A two-helix minibinder against a bacterial succinyl-transferase hexapeptide repeat protein

The target is a bacterial succinyl-transferase hexapeptide repeat protein, or possibly one domain of it: MKRIREIARLIIIYTKHMFFTLVYGMDISKSARISFGTKLDKTYAKGIHIDDESYLASGVVMLSHDFSRNIHTDTYIGKKCFIGVNVIILPGIKIGNEVIVGSGSIVTKDVPSNSIVAGNPAKIIKTDIHTKRFGQLLN

The starting design is a minibinder of 64 residues: DDNLTPEEKKAMRERKIKAIFVMLGVVQLLKDLGEIGGAPEEDFMEAEDLREQFLEAIAFLRAQ

This is the structural model for those sequences.
């Protein structure tokens, strides 16, 4: 029972990755994990970039299209990040490596590597942090 | 892609549609196996959400 469920979950993850990358052309690492309910901007799908071992929690909205200015702009999440529940990442934002974004945050400016940010608008809470896979804090 | 001929763009759309039909089959098989094996509600909801997204993508590609 439990092993069949885990195998089915892996197949769903793989199928979802293939759907976003092969059908929409999104730049998503095979080692990234995108939770159920995450919304990736399909209007400019090629502008979605998610790097190795990053985790996007439920309800995250990642935008790559600025409707008010009618422009397409590339949005990046670096390696080993954790993007919390219901975070919104505005178009053109560059999130560095080893970043933790607190749940419910609105990311309106680039986020430097090795940082924790939170709030609306998101502000740096802590620097000089290090993470491992899926943005898990070291120490 | 901007440098593709209309024929190449059509072929790409058709390959994408075929790939989505394969993905639909995979998701449907997982739902059927989950019903037999008593899978929890959240697994069915994620599979159903993916199925809906796949059907919407097919409809969009066919309308071009």
């Amino acid at each position: 029972m439990k092993r069949i469920r885990e195998i089915a979950r892996l197949i769903i993850i793989y199928t979802k990755h293939m759907f976003f990358t092969l059908v929409y052309g999104m730049d998503i690492s095979k080692s990234a994990r995108i939770s159920f309910g995450t919304k990736l901007d399909k209007t400019y799908a090629k502008g979605i970039h998610i790097d190795d071992e990053s985790y996007l929690a439920s309800g995250v909205v990642m935008l790559s299209h600025d409707f008010s200015r009618n422009i397409h702009t590339d949005t990046y999440i670096g390696k080993k990040c954790f993007i919390g529940v219901n975070v919104i990442i505005l178009p053109g934002i560059k999130i560095g490596n080893e970043v933790i974004v607190g749940s419910g945050s609105i990311v309106t400016k680039d986020v430097p590597s090795n940082s924790i940010v939170a709030g609306n608008p998101a502000k740096i809470i802590k620097t000089d942090i290090h993470t491992k896979r899926f943005g898990q804090l070291l120490n | 892609d901007d440098n593709l001929t209309p024929e190449e763009k059509k072929a790409m759309r058709e390959r994408k549609i075929k790939a989505i039909f394969v993905m639909l089959g995979v998701v449907q098989l997982l739902k059927d196996l989950g019903e037999i094996g008593g899978a929890p509600e959240e697994d069915f909801m994620e599979a159903e959400d993916l199925r809906e997204q796949f059907l919407e993508a097919i409809a969009f590609l066919r309308a071009q």

The site lies mostly along the target's N-terminal helix, where I4, A8, I11, I12, T15, M18, F19, L22 and V23 form a largely nonpolar face bordered by the positive charges of R5, R9 and K16. Target F36 and K42 lie in loops nearby. The binder meets this surface with two helices joined by a loop. All structures and binding effects described here are computed, and none has been measured.

The first mutant combines V26->L and I36->E, both in the binder's first helix, and is predicted to bind better than the starting design. Leucine 26 only grazes target I11 and T15, as valine does, and position 36 has no lasting contact in either form. Elsewhere, binder L29 now meets target I11 and binder D43 meets target I12, so the benefit may be indirect. Neither mutation can be credited alone, and both are carried forward.

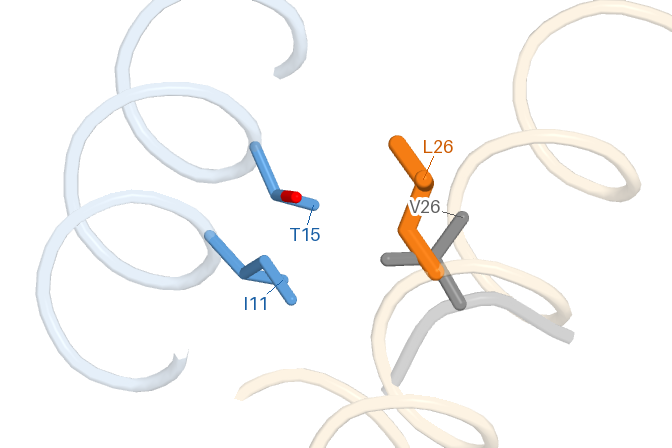
V26->L beside target I11 and T15, with the old side chain in gray, the new one in orange and target residues in blue. The close-ups each come from a single predicted structure, whose polar contacts are dashed; the text goes by what most predictions agree on, which may be fewer bonds.

D43->W, in the second helix, is predicted to weaken binding greatly relative to the best design so far. The aspartate lies against target I12, whereas the mutant cannot be placed reliably on the target. A bulky indole may fit poorly here, and a negative charge near the target's arginines is lost.

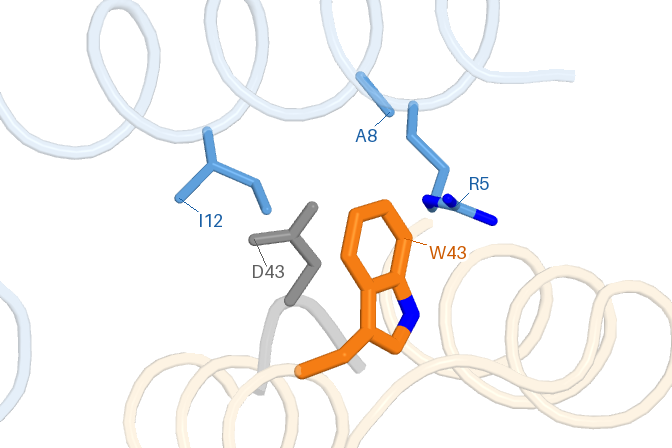
D43->W with target R5, A8 and I12.

M23->L with M45->I underperforms badly in silico. Binder M23, in the first helix, rests among target T15, M18, F19 and V23, while M45, in the second, touches target F36. No dependable binding mode emerges for the mutant. Branched side chains may follow these surfaces less well than flexible methionine, though either change could be responsible.

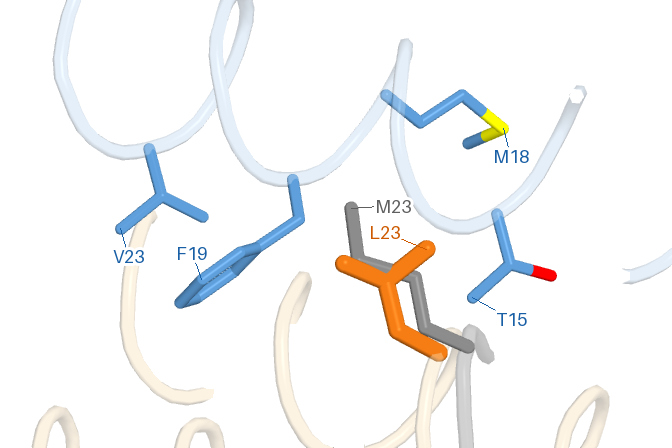
M23->L with target T15, M18, F19 and V23.

L30->I with E46->R is predicted to bind far worse. Binder L30, in the first helix, covers target A8, I11 and I12. Binder E46, in the second, lies against target I12 and F36 and forms a salt bridge with target K16. The mutant's position is uncertain, but exchanging that bridge for repulsion is a plausible cost, to which isoleucine may add.

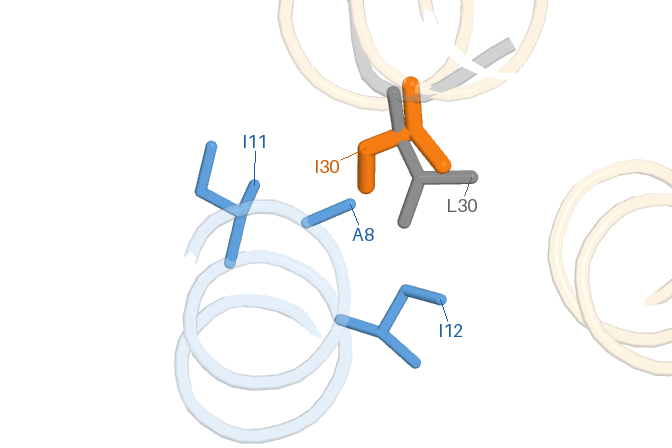
L30->I with target A8, I11 and I12.

E46->Y alone is predicted to diminish binding sharply. Tyrosine cannot replace the glutamate's charge pairing with target K16, and its ring may crowd target I12 and F36. Both explanations are inferences, since the mutant yields no trustworthy complex.

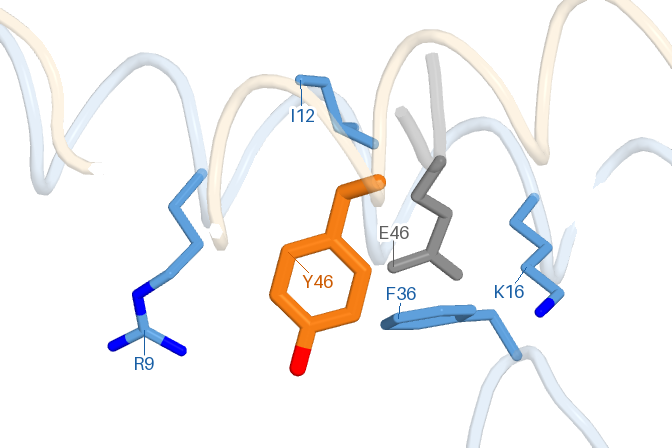
E46->Y with target R9, I12, K16 and F36.

L29->V with Q53->I is far inferior by the score. Before the change, binder L29 contacts target I11, and binder Q53 leans on target F19 while hydrogen bonding to target K42. Valine has less reach and an isoleucine side chain cannot make that bond, but the mutant has no well-defined placement and the two effects cannot be separated.

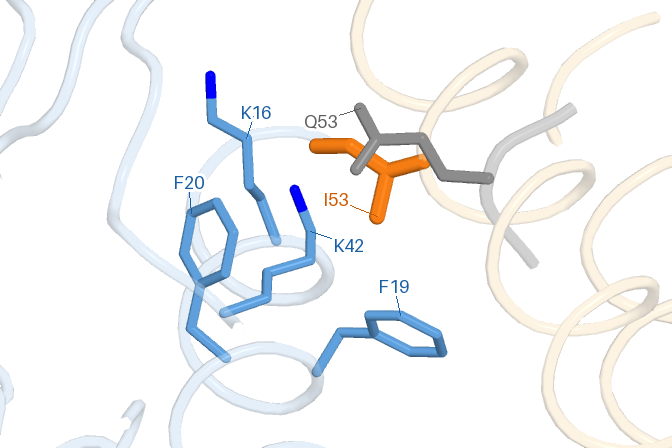
Q53->I with target K16, F19, F20 and K42.

G37->A, at the end of the first helix, is predicted to strengthen binding. Glycine brushes target M1, I4 and R5, alanine brushes only M1, and the contacts of binder L29 with target I11 and binder D43 with target I12 lapse. The contacts do not explain the gain, which may reflect alanine's greater preference for a helix. The mutation is kept.

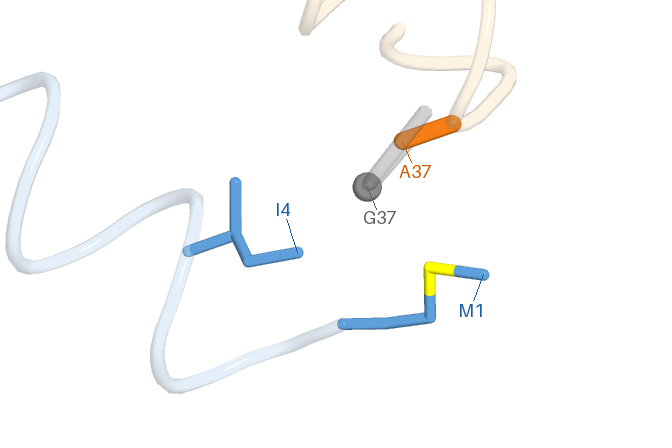
G37->A with target M1 and I4.

L30->A is predicted to boost binding greatly. Alanine retains the leucine's contacts with target A8, I11 and I12, while binder L29, L33 and A39 gain contacts with target I11, I4 and R5, respectively. The smaller side chain probably lets the first helix and the loop settle closer to the target. This mutant becomes the best design so far.

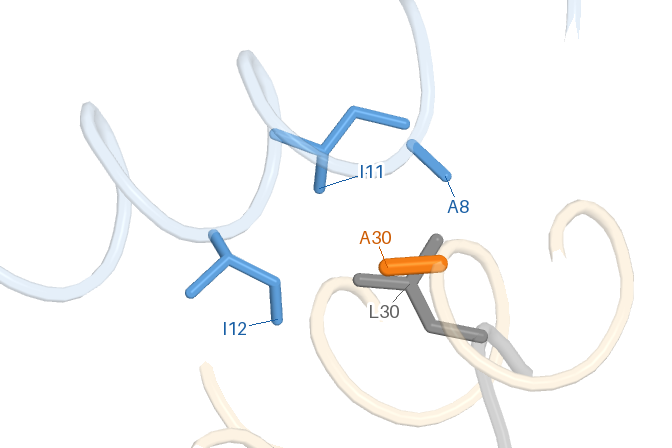
L30->A with target A8, I11 and I12.

M23->Q with E46->I is predicted to bind much worse. Of the methionine's partners, target T15, M18 and F19, glutamine keeps only M18. Isoleucine 46 keeps target F36 but loses I12 and the salt bridge to K16. The binder's own K16 gives up its hydrogen bond to the backbone of target V23, and new contacts with target L22 and Y14 do not compensate. Each mutation seems to mismatch the polarity of its surroundings, though their shares are unknown.

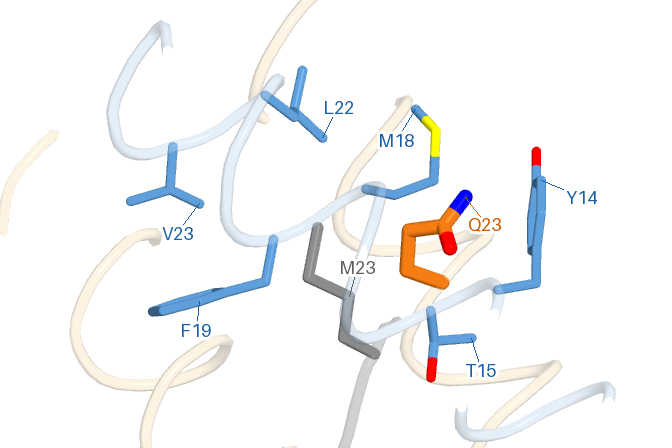
M23->Q with target Y14, T15, M18, F19, L22 and V23.

D1->A with A30->R underperforms by a wide margin in silico. At the binder's N-terminus, only a glancing contact with target K46 disappears. Arginine 30 keeps target A8 but trades I11 and I12 for a place beside the like charges of R5 and R9, and binder A37 and A39 lose target I4 and R5. Bulk and repulsion at position 30 are the likelier cause, although not tested alone.

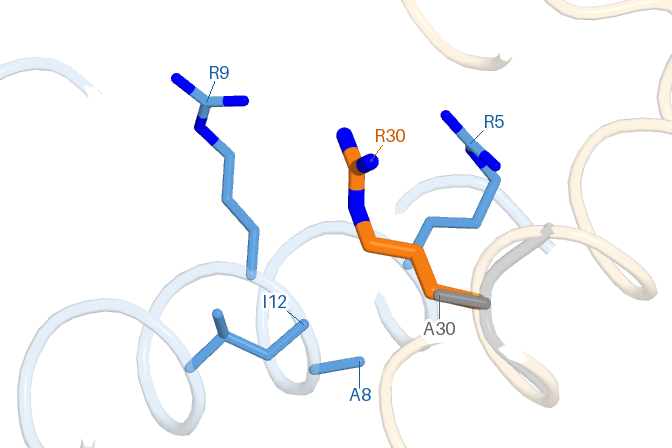
A30->R with target R5, A8, R9 and I12, the old binder superimposed on the new pose.

F54->L, in the second helix, is predicted to leave binding about the same. Leucine keeps the contact with target F19 and loses that with T15, which binder L50 picks up. The neighbor may make up for the missing ring. The best design so far retains F54.

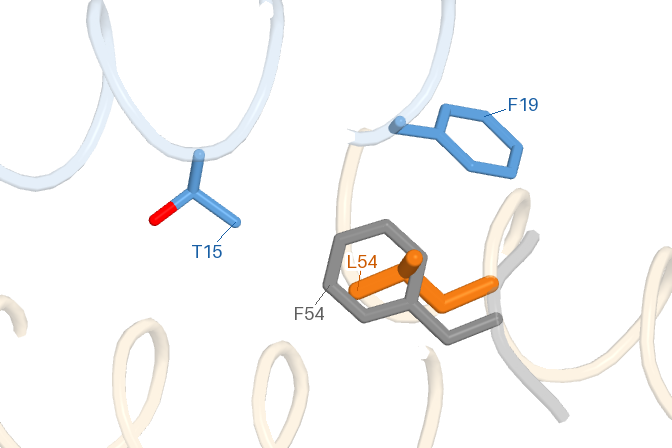
F54->L with target T15 and F19.

F60->E, late in the second helix, is roughly equivalent by the score. Phenylalanine has no persistent partner and glutamate only skims target Y24, which suggests a position at the margin of the interface. The mutation is not kept.

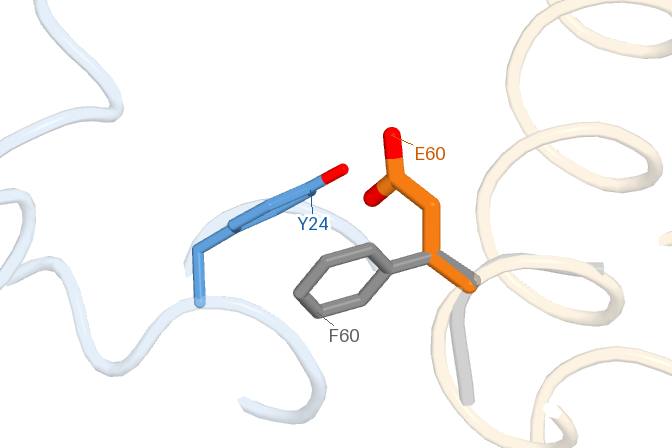
F60->E with target Y24.

A30->L with M45->Y is predicted to weaken binding greatly. Position 30 still meets target A8, I11 and I12, and position 45 still meets target F36, but binder L29, L33 and A39 lose the contacts gained with alanine 30. This mirrors L30->A, so the returning leucine could account for the loss by holding the helices apart. The tyrosine's effect is unresolved.

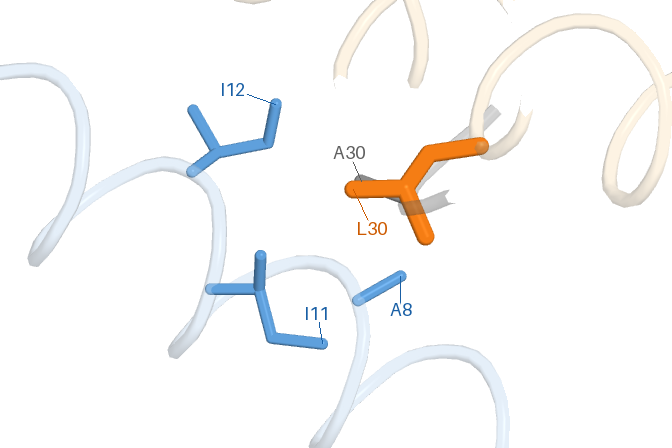
A30->L with target A8, I11 and I12.

E46->L is far inferior by the score. Leucine touches target F36 but lacks the glutamate's contacts with target I12 and K16, including the salt bridge. The bridge from binder D43 to target R5 also goes. A nonpolar side chain of similar size apparently cannot stand in for the charge.

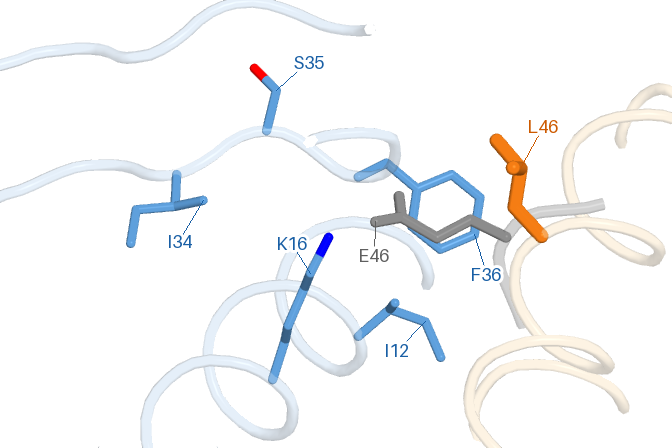
E46->L with target I12, K16, I34, S35 and F36.

D49->I, a turn further along the second helix, is predicted to bind worse. Both side chains lie against target F36, but the mutant loses the hydrogen bond from binder Q53 to target K42. The aspartate may help to hold that polar pair in place.

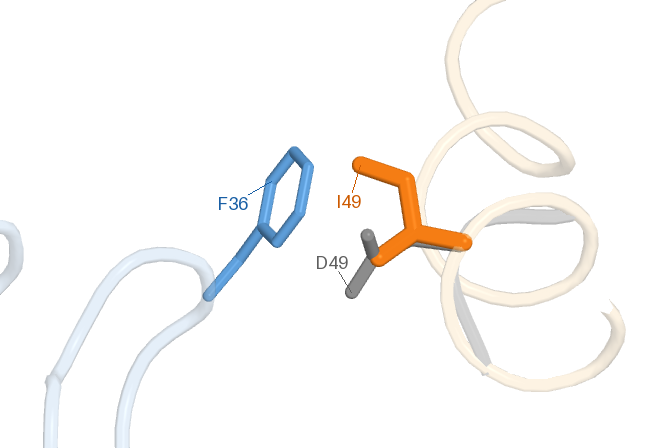
D49->I with target F36.

A30->Y is predicted to diminish binding severely. Where alanine sits against target A8, I11 and I12, tyrosine reaches to R5 and R9 and hydrogen bonds to both. The binder shifts, and its K16 and I20 lose target V23, although new contacts form with target L22 and I12. The ring seems too large for the original fit, a cost that its hydrogen bonds do not repay.

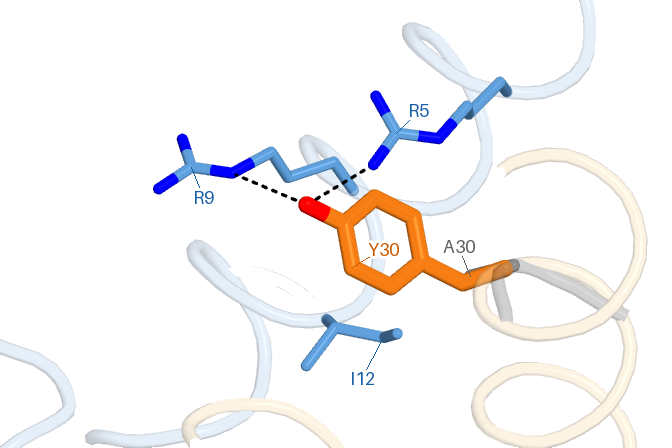
A30->Y with target R5, R9 and I12, the old binder superimposed on the new pose.

E46->Y with D49->R underperforms heavily in silico. Tyrosine keeps target F36 but loses I12 and the salt bridge to K16, while arginine 49 leaves F36 and finds no stable partner. Binder P40 and D43 also lose target R5, although D43 gains packing against target R9. Removing two acids and adding a base probably suits this positive surface poorly, in keeping with the earlier result for E46->Y alone.

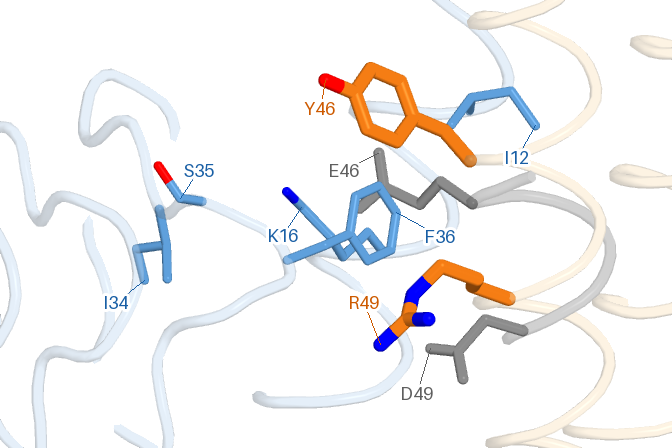
E46->Y and D49->R with target I12, K16, I34, S35 and F36.

The best design overall carries V26->L, L30->A, I36->E and G37->A, and is predicted to bind far better than the start, through a confidently modelled interface: DDNLTPEEKKAMRERKIKAIFVMLGLVQLAKDLGEEAGAPEEDFMEAEDLREQFLEAIAFLRAQ

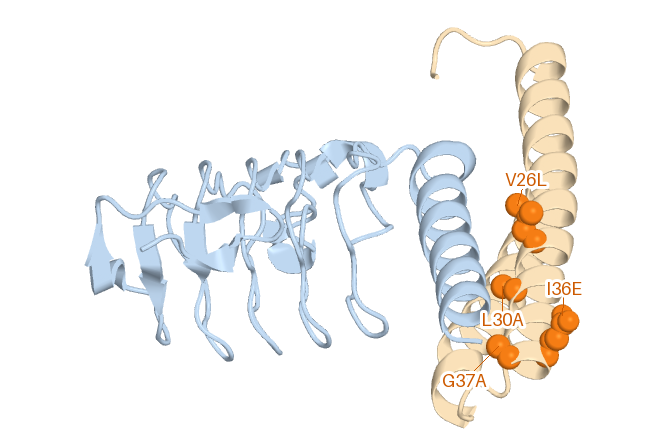
The final complex, with the target in pale blue, the binder in pale orange and the side chains that differ from the start as orange spheres.

The predictions favor a binder whose first helix lies close along the target's nonpolar face. The clearest preference is for a small side chain at binder position 30, opposite target A8, I11 and I12, where alanine appears to let L29, L33 and the loop reach the target too. Alanine is also preferred to glycine at binder position 37. Toward the other end of that helix, binder M23 covers target T15, M18 and F19, and binder K16 and I20 hold target V23. Methionine is the safer choice at 23, although its replacements were tried only alongside other mutations.

On the second helix, the predictions favor acidic and polar side chains facing the target's positive border: above all E46 against target K16, along with D43 against target R5 and R9, Q53 against target K42, and D49 beside target F36. Binder position 54 accepts phenylalanine or leucine against target F19, and position 60 tolerates an acid. The changes to avoid are bulk at binder position 30, nonpolar or aromatic replacements for the acids at 43, 46 and 49, and probably any positive charge facing the target's arginines and lysines.